User: Which surface of the UPF0301 protein Spirs_3119, from Sediminispirochaeta, does this nanobody cover?

Target: MDAFTLYGEPTPPLEEELPAFLTGHLLVAESSMTDPNFSQTAVFLLNHDKDGAMGLVINRPSTTVLGDAVEELGETPWREELIFVGGPVQQYFVFVLHTGLPGGKKSPAAIEATPGVIFEPDFSVVKPALNREGTINLKARFLVGYAGWAPGQLEVELARKDWIVIPGSPELVFSDTPFSVWRSALRKKGGIYWIAAETGFKPSIN

Starting nanobody: QVQLQESGGGLVQPGGSLRLSCAASGTNYDLGEMGWYRQAPGKERELVASILEDYPDYYAESVEGRFTISRDNVKNTLYLQMNSLKPEDTAMYYCRDRIWQSWGQGTQVTVSS

The two are predicted to dock like this:
């Protein structure tokens, strides 16, 4: 069930009550969010349970291309893909979100938090697919850093209404217009889209 | 792939202290969310303490004020300093890396009079 799209055409309404844990959902920052790490962000939750949560900001591209960020990548169009800033933690590793590698390859740490969106923290598992010609159906995002929440912390932020919650999907995560995801979610929840659109706020890098 | 190895467990008297270590191996392993868990016989594994980067962000109520989580980022080693140990602290202690979903093999802590 698609709860939300970038083109503003709603599918069936979002559920009135959310599940206790939000693995595979997007957290879309409310306009009142002032933390520069998360203002105007959409965060894809990789996992959420009683012991905390972990996620990736999906709408903050940097100016660094993949070819400058990683070693031993051959001549491939993938070199020109922008690195995204996924959050403030461990910004030294390149993490990957992707739709599936040839042969179903993955490391033991890979997470498919929602169908069609696979998190792979071990870039070396992905690299051979990037060096192949003919990876036509692969969609991927390359990110440095992630966001983490202590036990209970996300639940406090949700109670404060810091986040709009929508189901995640490959269409949202791999969008060609990643900033539009945040803007469209704010419009659906009302009111404040005009202010965010007017300011043009740039993501901060921590 | 991250490999985690705990050490520093043992037998100790009530009121004593131990320091657990968790060595992480992996050449580009660095800051992230890690935690200490414990499992007593017949009980579920429970989170005892966690640290995000250099900042402890959780202690279970049963250990707050007695246990201290810390890390040495140069050595890629996580620590749990356990003071004022009680018999109910007896358990197998594990470290975990949340991003790599890795667990260590565990180190036994036994507190007995």
């Amino acid at each position: 069930m698609d709860a939300f799209t970038l083109y503003g055409e709603p599918t069936p309404p979002l559920e009135e009550e959310l599940p206790a844990f939000l693995t595979g959902h997007l957290l879309v920052a409310e306009s009142s969010m002032t933390d520069p790490n998360f203002s105007q962000t959409a965060v894809f939750l990789l996992n959420h349970d009683k012991d905390g949560a972990m996620g990736l900001v999906i709408n903050r591209p940097s100016t660094t291309v993949l070819g400058d960020a990683v070693e031993e990548l051959g001549e491939t169009p993938w070199r020109e893909e922008l690195i995204f800033v996924g959050g403030p933690v461990q910004q030294y590793f390149v993490f990957v979100l992707h739709t599936g590698l040839p042969g179903g390859k993955k490391s033991p740490a890979a997470i498919e938090a929602t169908p069609g969106v696979i998190f792979e923290p071990d870039f070396s598992v992905v690299k051979p697919a990037l060096n192949r010609e003919g990876t036509i159906n692969l969609k991927a995002r390359f990110l440095v850093g992630y966001a983490g929440w202590a036990p209970g912390q996300l639940e406090v932020e949700l109670a404060r209404k810091d986040w709009i919650v929508i189901p995640g999907s490959p269409e949202l995560v791999f969008s060609d217009t990643p900033f539009s995801v945040w803007r469209s979610a704010l419009r659906k929840k009302g009111g404040i889209y005009w202010i965010a659109a007017e300011t043009g706020f740039k993501p901060s890098i921590n | 792939q991250v490999q985690l190895q705990e050490s520093g467990g043992g037998l100790v008297q009530p009121g004593g202290s131990l320091r657990l270590s968790c060595a992480a191996s992996g050449t580009n392993y660095d800051l992230g969310e890690m935690g200490w868990y414990r499992q007593a016989p017949g009980k579920e594994r429970e989170l005892v303490a966690s640290i995000l980067e250099d900042y402890p962000d959780y202690y279970a109520e049963s250990v707050e004020g007695r246990f201290t989580i810390s890390r040495d980022n140069v050595k890629n080693t996580l620590y749990l300093q356990m003071n004022s140990l009680k018999p109910e602290d007896t358990a197998m202690y594990y470290c975990r890396d949340r991003i790599w979903q890795s667990w260590g093999q565990g180190t036994q802590v036994t507190v007995s009079s």

Model: Numbering each chain sequentially, CDR1 lies against the target's Q90, F93 and Y146, and CDR2 against its V89, A150 and P151. CDR3 reaches the target's stretch from N47 to M54, along with I111, F119 and P121. All structures and binding changes here are computed, not measured in a lab.

User: The binder's D30 touches the target's F93 and makes a backbone hydrogen bond to Q90, while W100 in CDR3 rests on P121 and D122. Is D30->V/W100->R predicted to bind worse than the start?

Model: No, better, so it becomes the incumbent. V30 keeps both contacts, and R100 hydrogen-bonds to the target's Q90 while staying on P121. Valine may suit the aromatic F93, and arginine adds a polar link, but neither mutation can be credited separately.

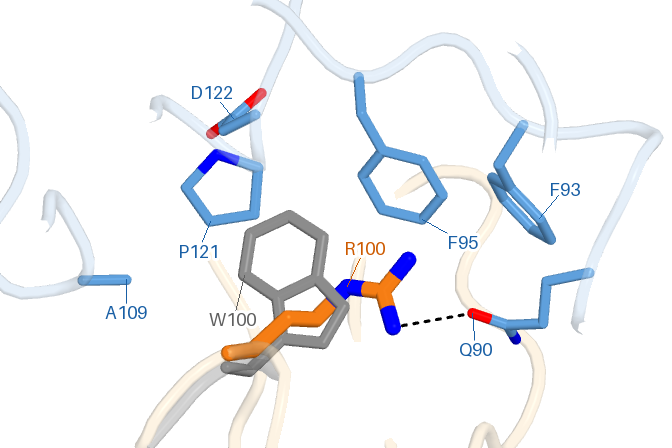
W100->R near the target's Q90, P121 and D122, with the old side chain gray, the new one orange and target residues blue. Dashes in these pictures mark polar contacts in a single prediction; the text goes by what most predictions agree on, which may be fewer bonds.

User: The binder's D54, in CDR2, has no steady target contact. If D54->N were the only change, would predicted binding remain the same?

Model: No, it would increase, and this candidate takes over. N54 only grazes the target's N37 and P88, while the binder's L52 moves from V89 onto W149 and A150. Shedding a negative charge near the target's D35 and E157 may help.

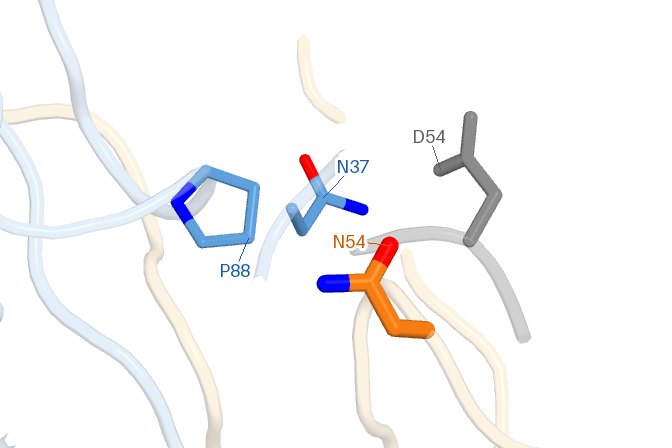
D54->N beside the target's N37 and P88, with the old binder laid onto the new pose.

User: In CDR1, E33 lies against the target's V89 and Y146, with a backbone hydrogen bond to the latter. Tell me whether E33->R gains or loses affinity.

Model: It loses predicted affinity, so the incumbent stays. R33 bonds to the target's backbone at A53 and W149, but gives up V89 and the bond to Y146. The binder's V30 also loses its bond to Q90, suggesting that the longer side chain displaces its neighbors.

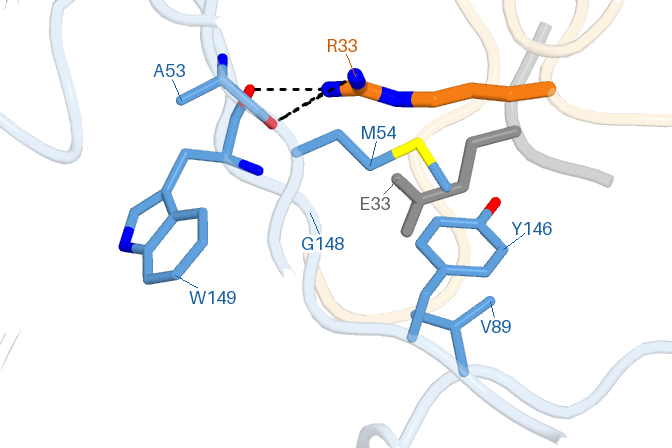
E33->R among the target's A53, V89, Y146 and W149.

User: The binder's L52 sits on the target's W149 and A150. Which way does L52->M shift affinity?

Model: Downward, in the prediction. M52 touches G148 instead, and the binder's Y55 loses its hold on W149. Flexible methionine probably supports this patch less well than branched leucine.

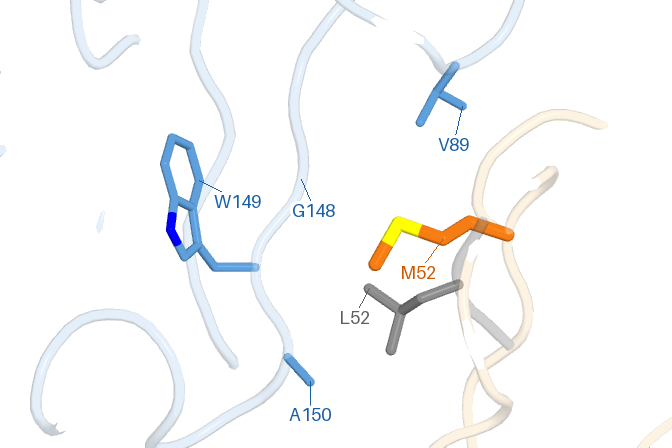
L52->M near the target's G148, W149 and A150.

User: G32, in CDR1, brushes the target's V89, Q90 and Y146. After G32->D, does the binder attach better?

Model: No, it is predicted to attach far less well. D32 presses on Y146, and the binder's V30 loses both Q90 and F93. Despite new hydrogen bonds elsewhere, a charged side chain seems to fit poorly in this close approach.

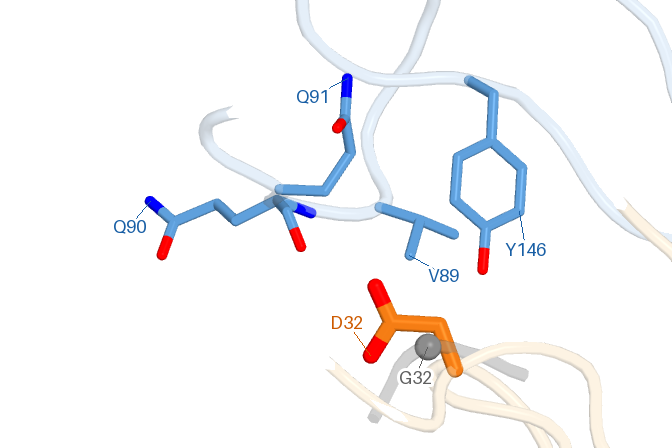
G32->D beside the target's V89, Q90 and Y146.

User: The incumbent's Y55, in CDR2, lies on the target's W149 and Q153 and hydrogen-bonds to W149 and E157. Is Y55->T a worse binder?

Model: Yes, it is modelled as worse. T55 has no lasting contact, and the binder's L52 slips off W149 and A150. Threonine keeps a hydroxyl but presumably lacks the ring's reach and surface.

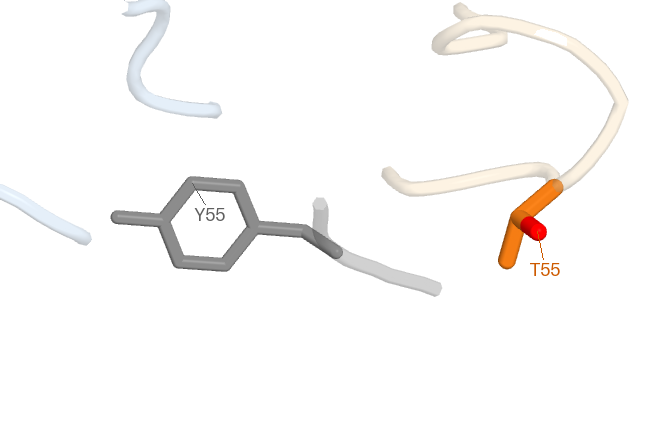
Y55->T, with the old binder laid onto the new pose and no target residue close enough to draw.

User: R98, in CDR3, forms a salt bridge with the target's D49, hydrogen-bonds to N47 and the backbone of D51 and G52, and touches G52 and M54. With R98->Y alone, would binding hold steady?

Model: No, predicted binding would decrease. The nanobody adopts a different pose, with Y98 against the target's Q90, Q91 and V144 and bonded to the Q91 backbone. Tyrosine probably cannot replace arginine's charge and multiple hydrogen-bond donors.

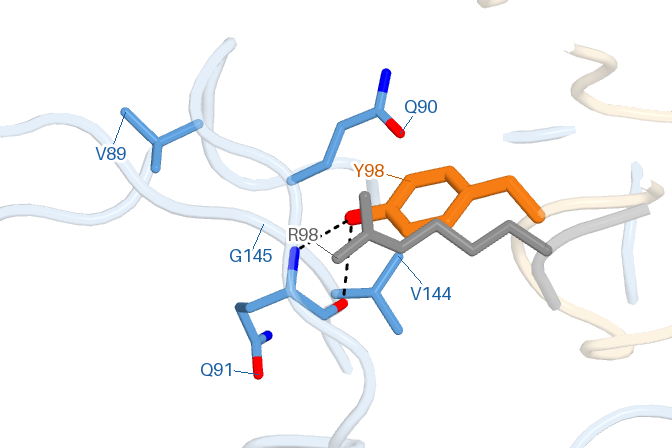
R98->Y near the target's Q90, Q91 and V144, with the old binder laid onto the new pose.

User: Does R98->V, at that same polar site, gain or lose affinity?

Model: It loses a great deal of predicted affinity, and no reliable pose emerges. A short nonpolar side chain likely leaves the target's D49 and nearby backbone oxygens without a partner.

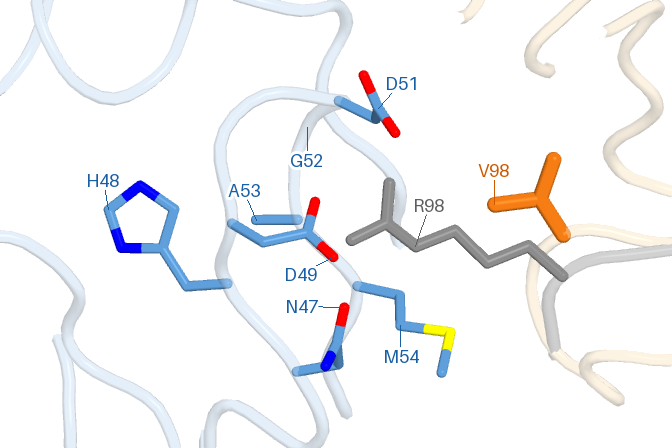
R98->V laid onto the earlier pose, near the target's N47, D49, D51 and G52.

User: Predict the direction for Y55->T/R98->G, which replaces the binder's contacts with both W149 and D49 on the target.

Model: Sharply downward is the prediction, with no dependable placement. Y55->T is already unfavorable alone, and glycine offers none of arginine's side-chain bonds, so the losses may compound.

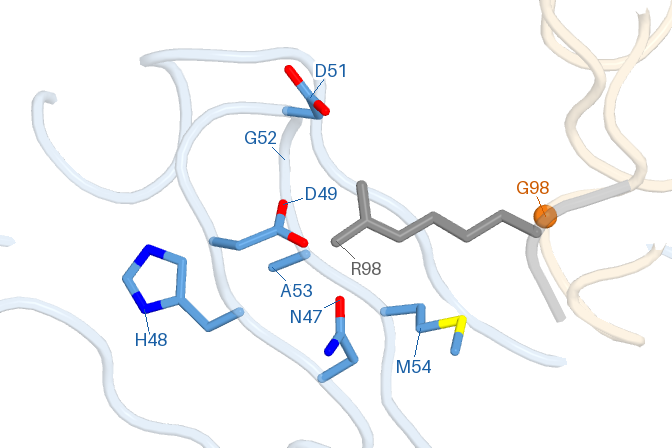
R98->G laid onto the earlier pose, near the target's N47, D49 and G52.

User: Y29, in CDR1, skims the target's Q90 and F93, and Y55 holds W149 and E157. Does Y29->W/Y55->N attach better?

Model: No, computed binding is much weaker. Neither new residue keeps a steady contact, and the binder's L52 again leaves W149 and A150. This echoes Y55->T, although W29 may share responsibility.

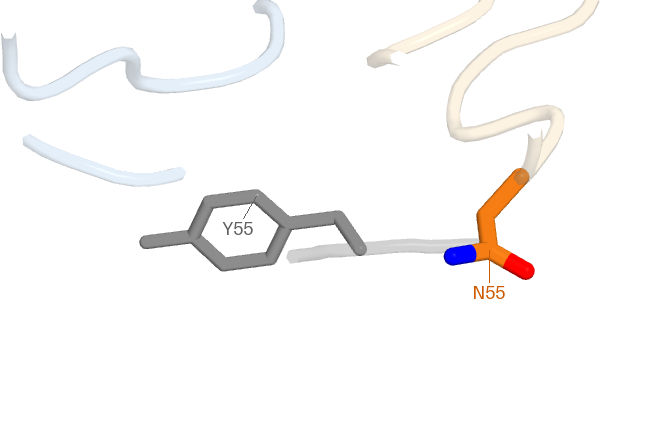
Y55->N, with the old binder laid onto the new pose and no target residue near enough to show.

User: The incumbent's N54 only grazes the target's N37 and P88. Is N54->R worse at binding?

Model: No, it is predicted to be better and becomes the incumbent. R54 lies along the target's F38 and P88 and hydrogen-bonds to the G148 backbone, while the binder's Y55 gains A150. Arginine's length seems to bridge the gap, and its charge may suit the nearby D35 and E157.

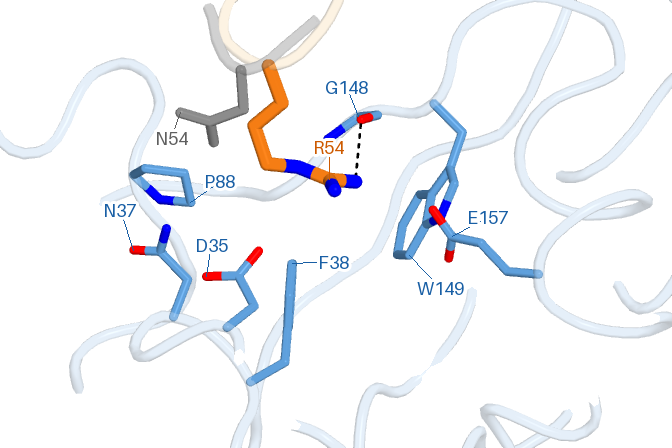
N54->R among the target's D35, F38, P88, G148 and E157.

User: The binder's G32 sits lightly by the target's V89, Q90 and Y146, and R54 engages F38, P88 and G148. Would G32->F/R54->F leave binding unchanged?

Model: No, predicted binding would fall steeply, with no trustworthy pose. A ring at 32 may crowd the interface, and one at 54 cannot make arginine's hydrogen bond. Their separate effects are unknown.

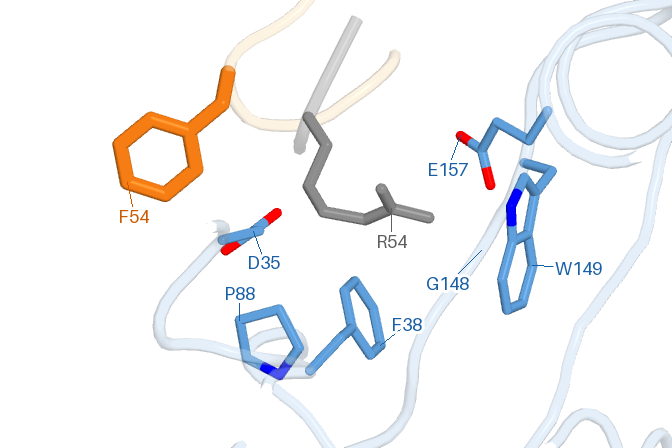
R54->F laid onto the earlier pose, near the target's F38, P88 and G148.

User: Y29->V/R54->W alters the binder's light touch on the target's Q90 and F93 and its contacts with F38, P88 and G148. Is affinity gained or lost?

Model: Much is lost in the prediction, and the pose is uncertain. Rigid, uncharged tryptophan may substitute poorly for arginine, but the smaller residue at 29 could also matter.

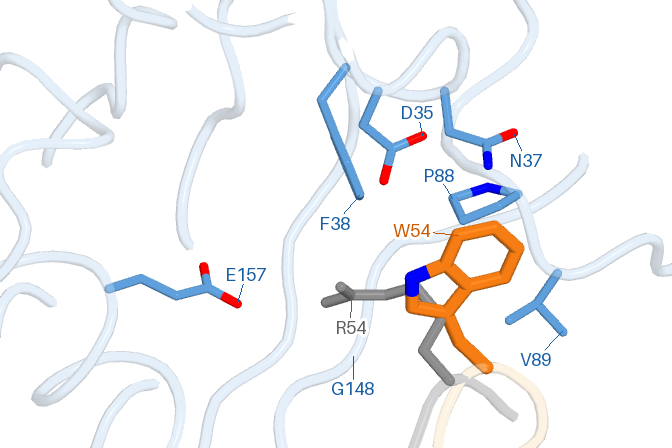
R54->W near the target's F38, P88 and G148.

User: L52 still rests on the target's W149 and A150. Which way does L52->Y move affinity?

Model: Neither way; predicted affinity is about the same, and the incumbent stays. Y52 keeps both contacts and adds the target's P151, which the binder's framework L47 loses. The exchange may simply balance out.

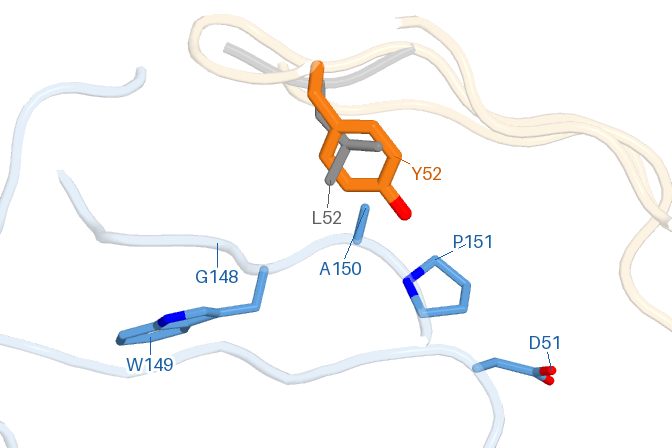
L52->Y against the target's W149, A150 and P151.

User: The binder's G32 lies close to the target's V89, Q90 and Y146, while R100 bonds to Q90 and touches P121. Does G32->E/R100->E attach better?

Model: No, it is expected to attach far less well, and no convincing pose forms. E32 resembles the unfavorable D32, and E100 reverses a charge near the target's acidic D122. Either could contribute.

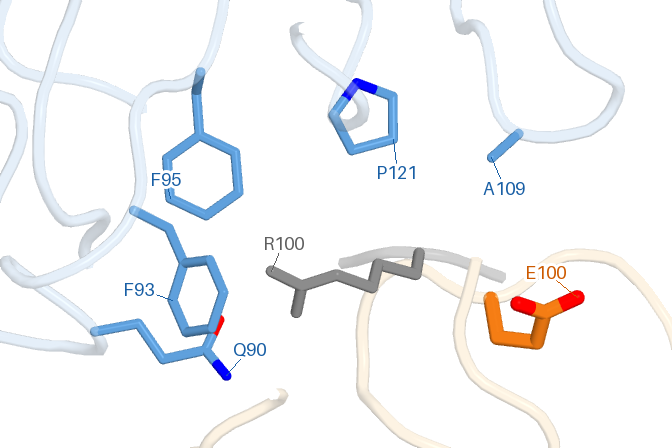
R100->E laid onto the earlier pose, near the target's Q90, F95 and P121.

User: Which design comes out best, and what does this target want?

Model: The best carries D30->V/D54->R/W100->R, with a confidently modelled interface and far better predicted binding than the start.

Final nanobody: QVQLQESGGGLVQPGGSLRLSCAASGTNYVLGEMGWYRQAPGKERELVASILERYPDYYAESVEGRFTISRDNVKNTLYLQMNSLKPEDTAMYYCRDRIRQSWGQGTQVTVSS

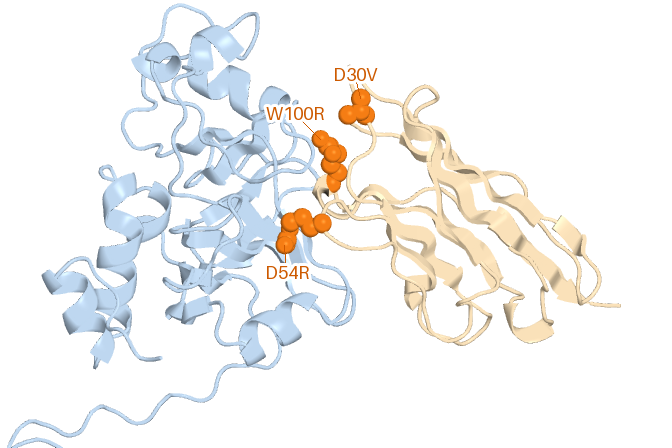
The final complex, with the target pale blue, the binder pale orange and side chains that differ from the start as orange spheres.

The predictions favor arginine at binder position 98, facing the target's D49 and neighboring backbone, and at 54, reaching F38, P88 and G148. They favor tyrosine at 55 for the target's W149 and E157, supported by leucine or tyrosine at 52. The binder's V30 and R100 are favored as a pair, around the target's F93, Q90 and P121. Its I99 covers the target's M54, F119 and Y146, though no candidate tests that position.

The predictions also favor keeping the binder's G32 and E33, and avoiding aspartate at 32 or 54, arginine at 33, methionine at 52, short side chains at 55 and the loss of R98. Aromatics at 54 and replacements for Y29 look unpromising, but appear only alongside other mutations.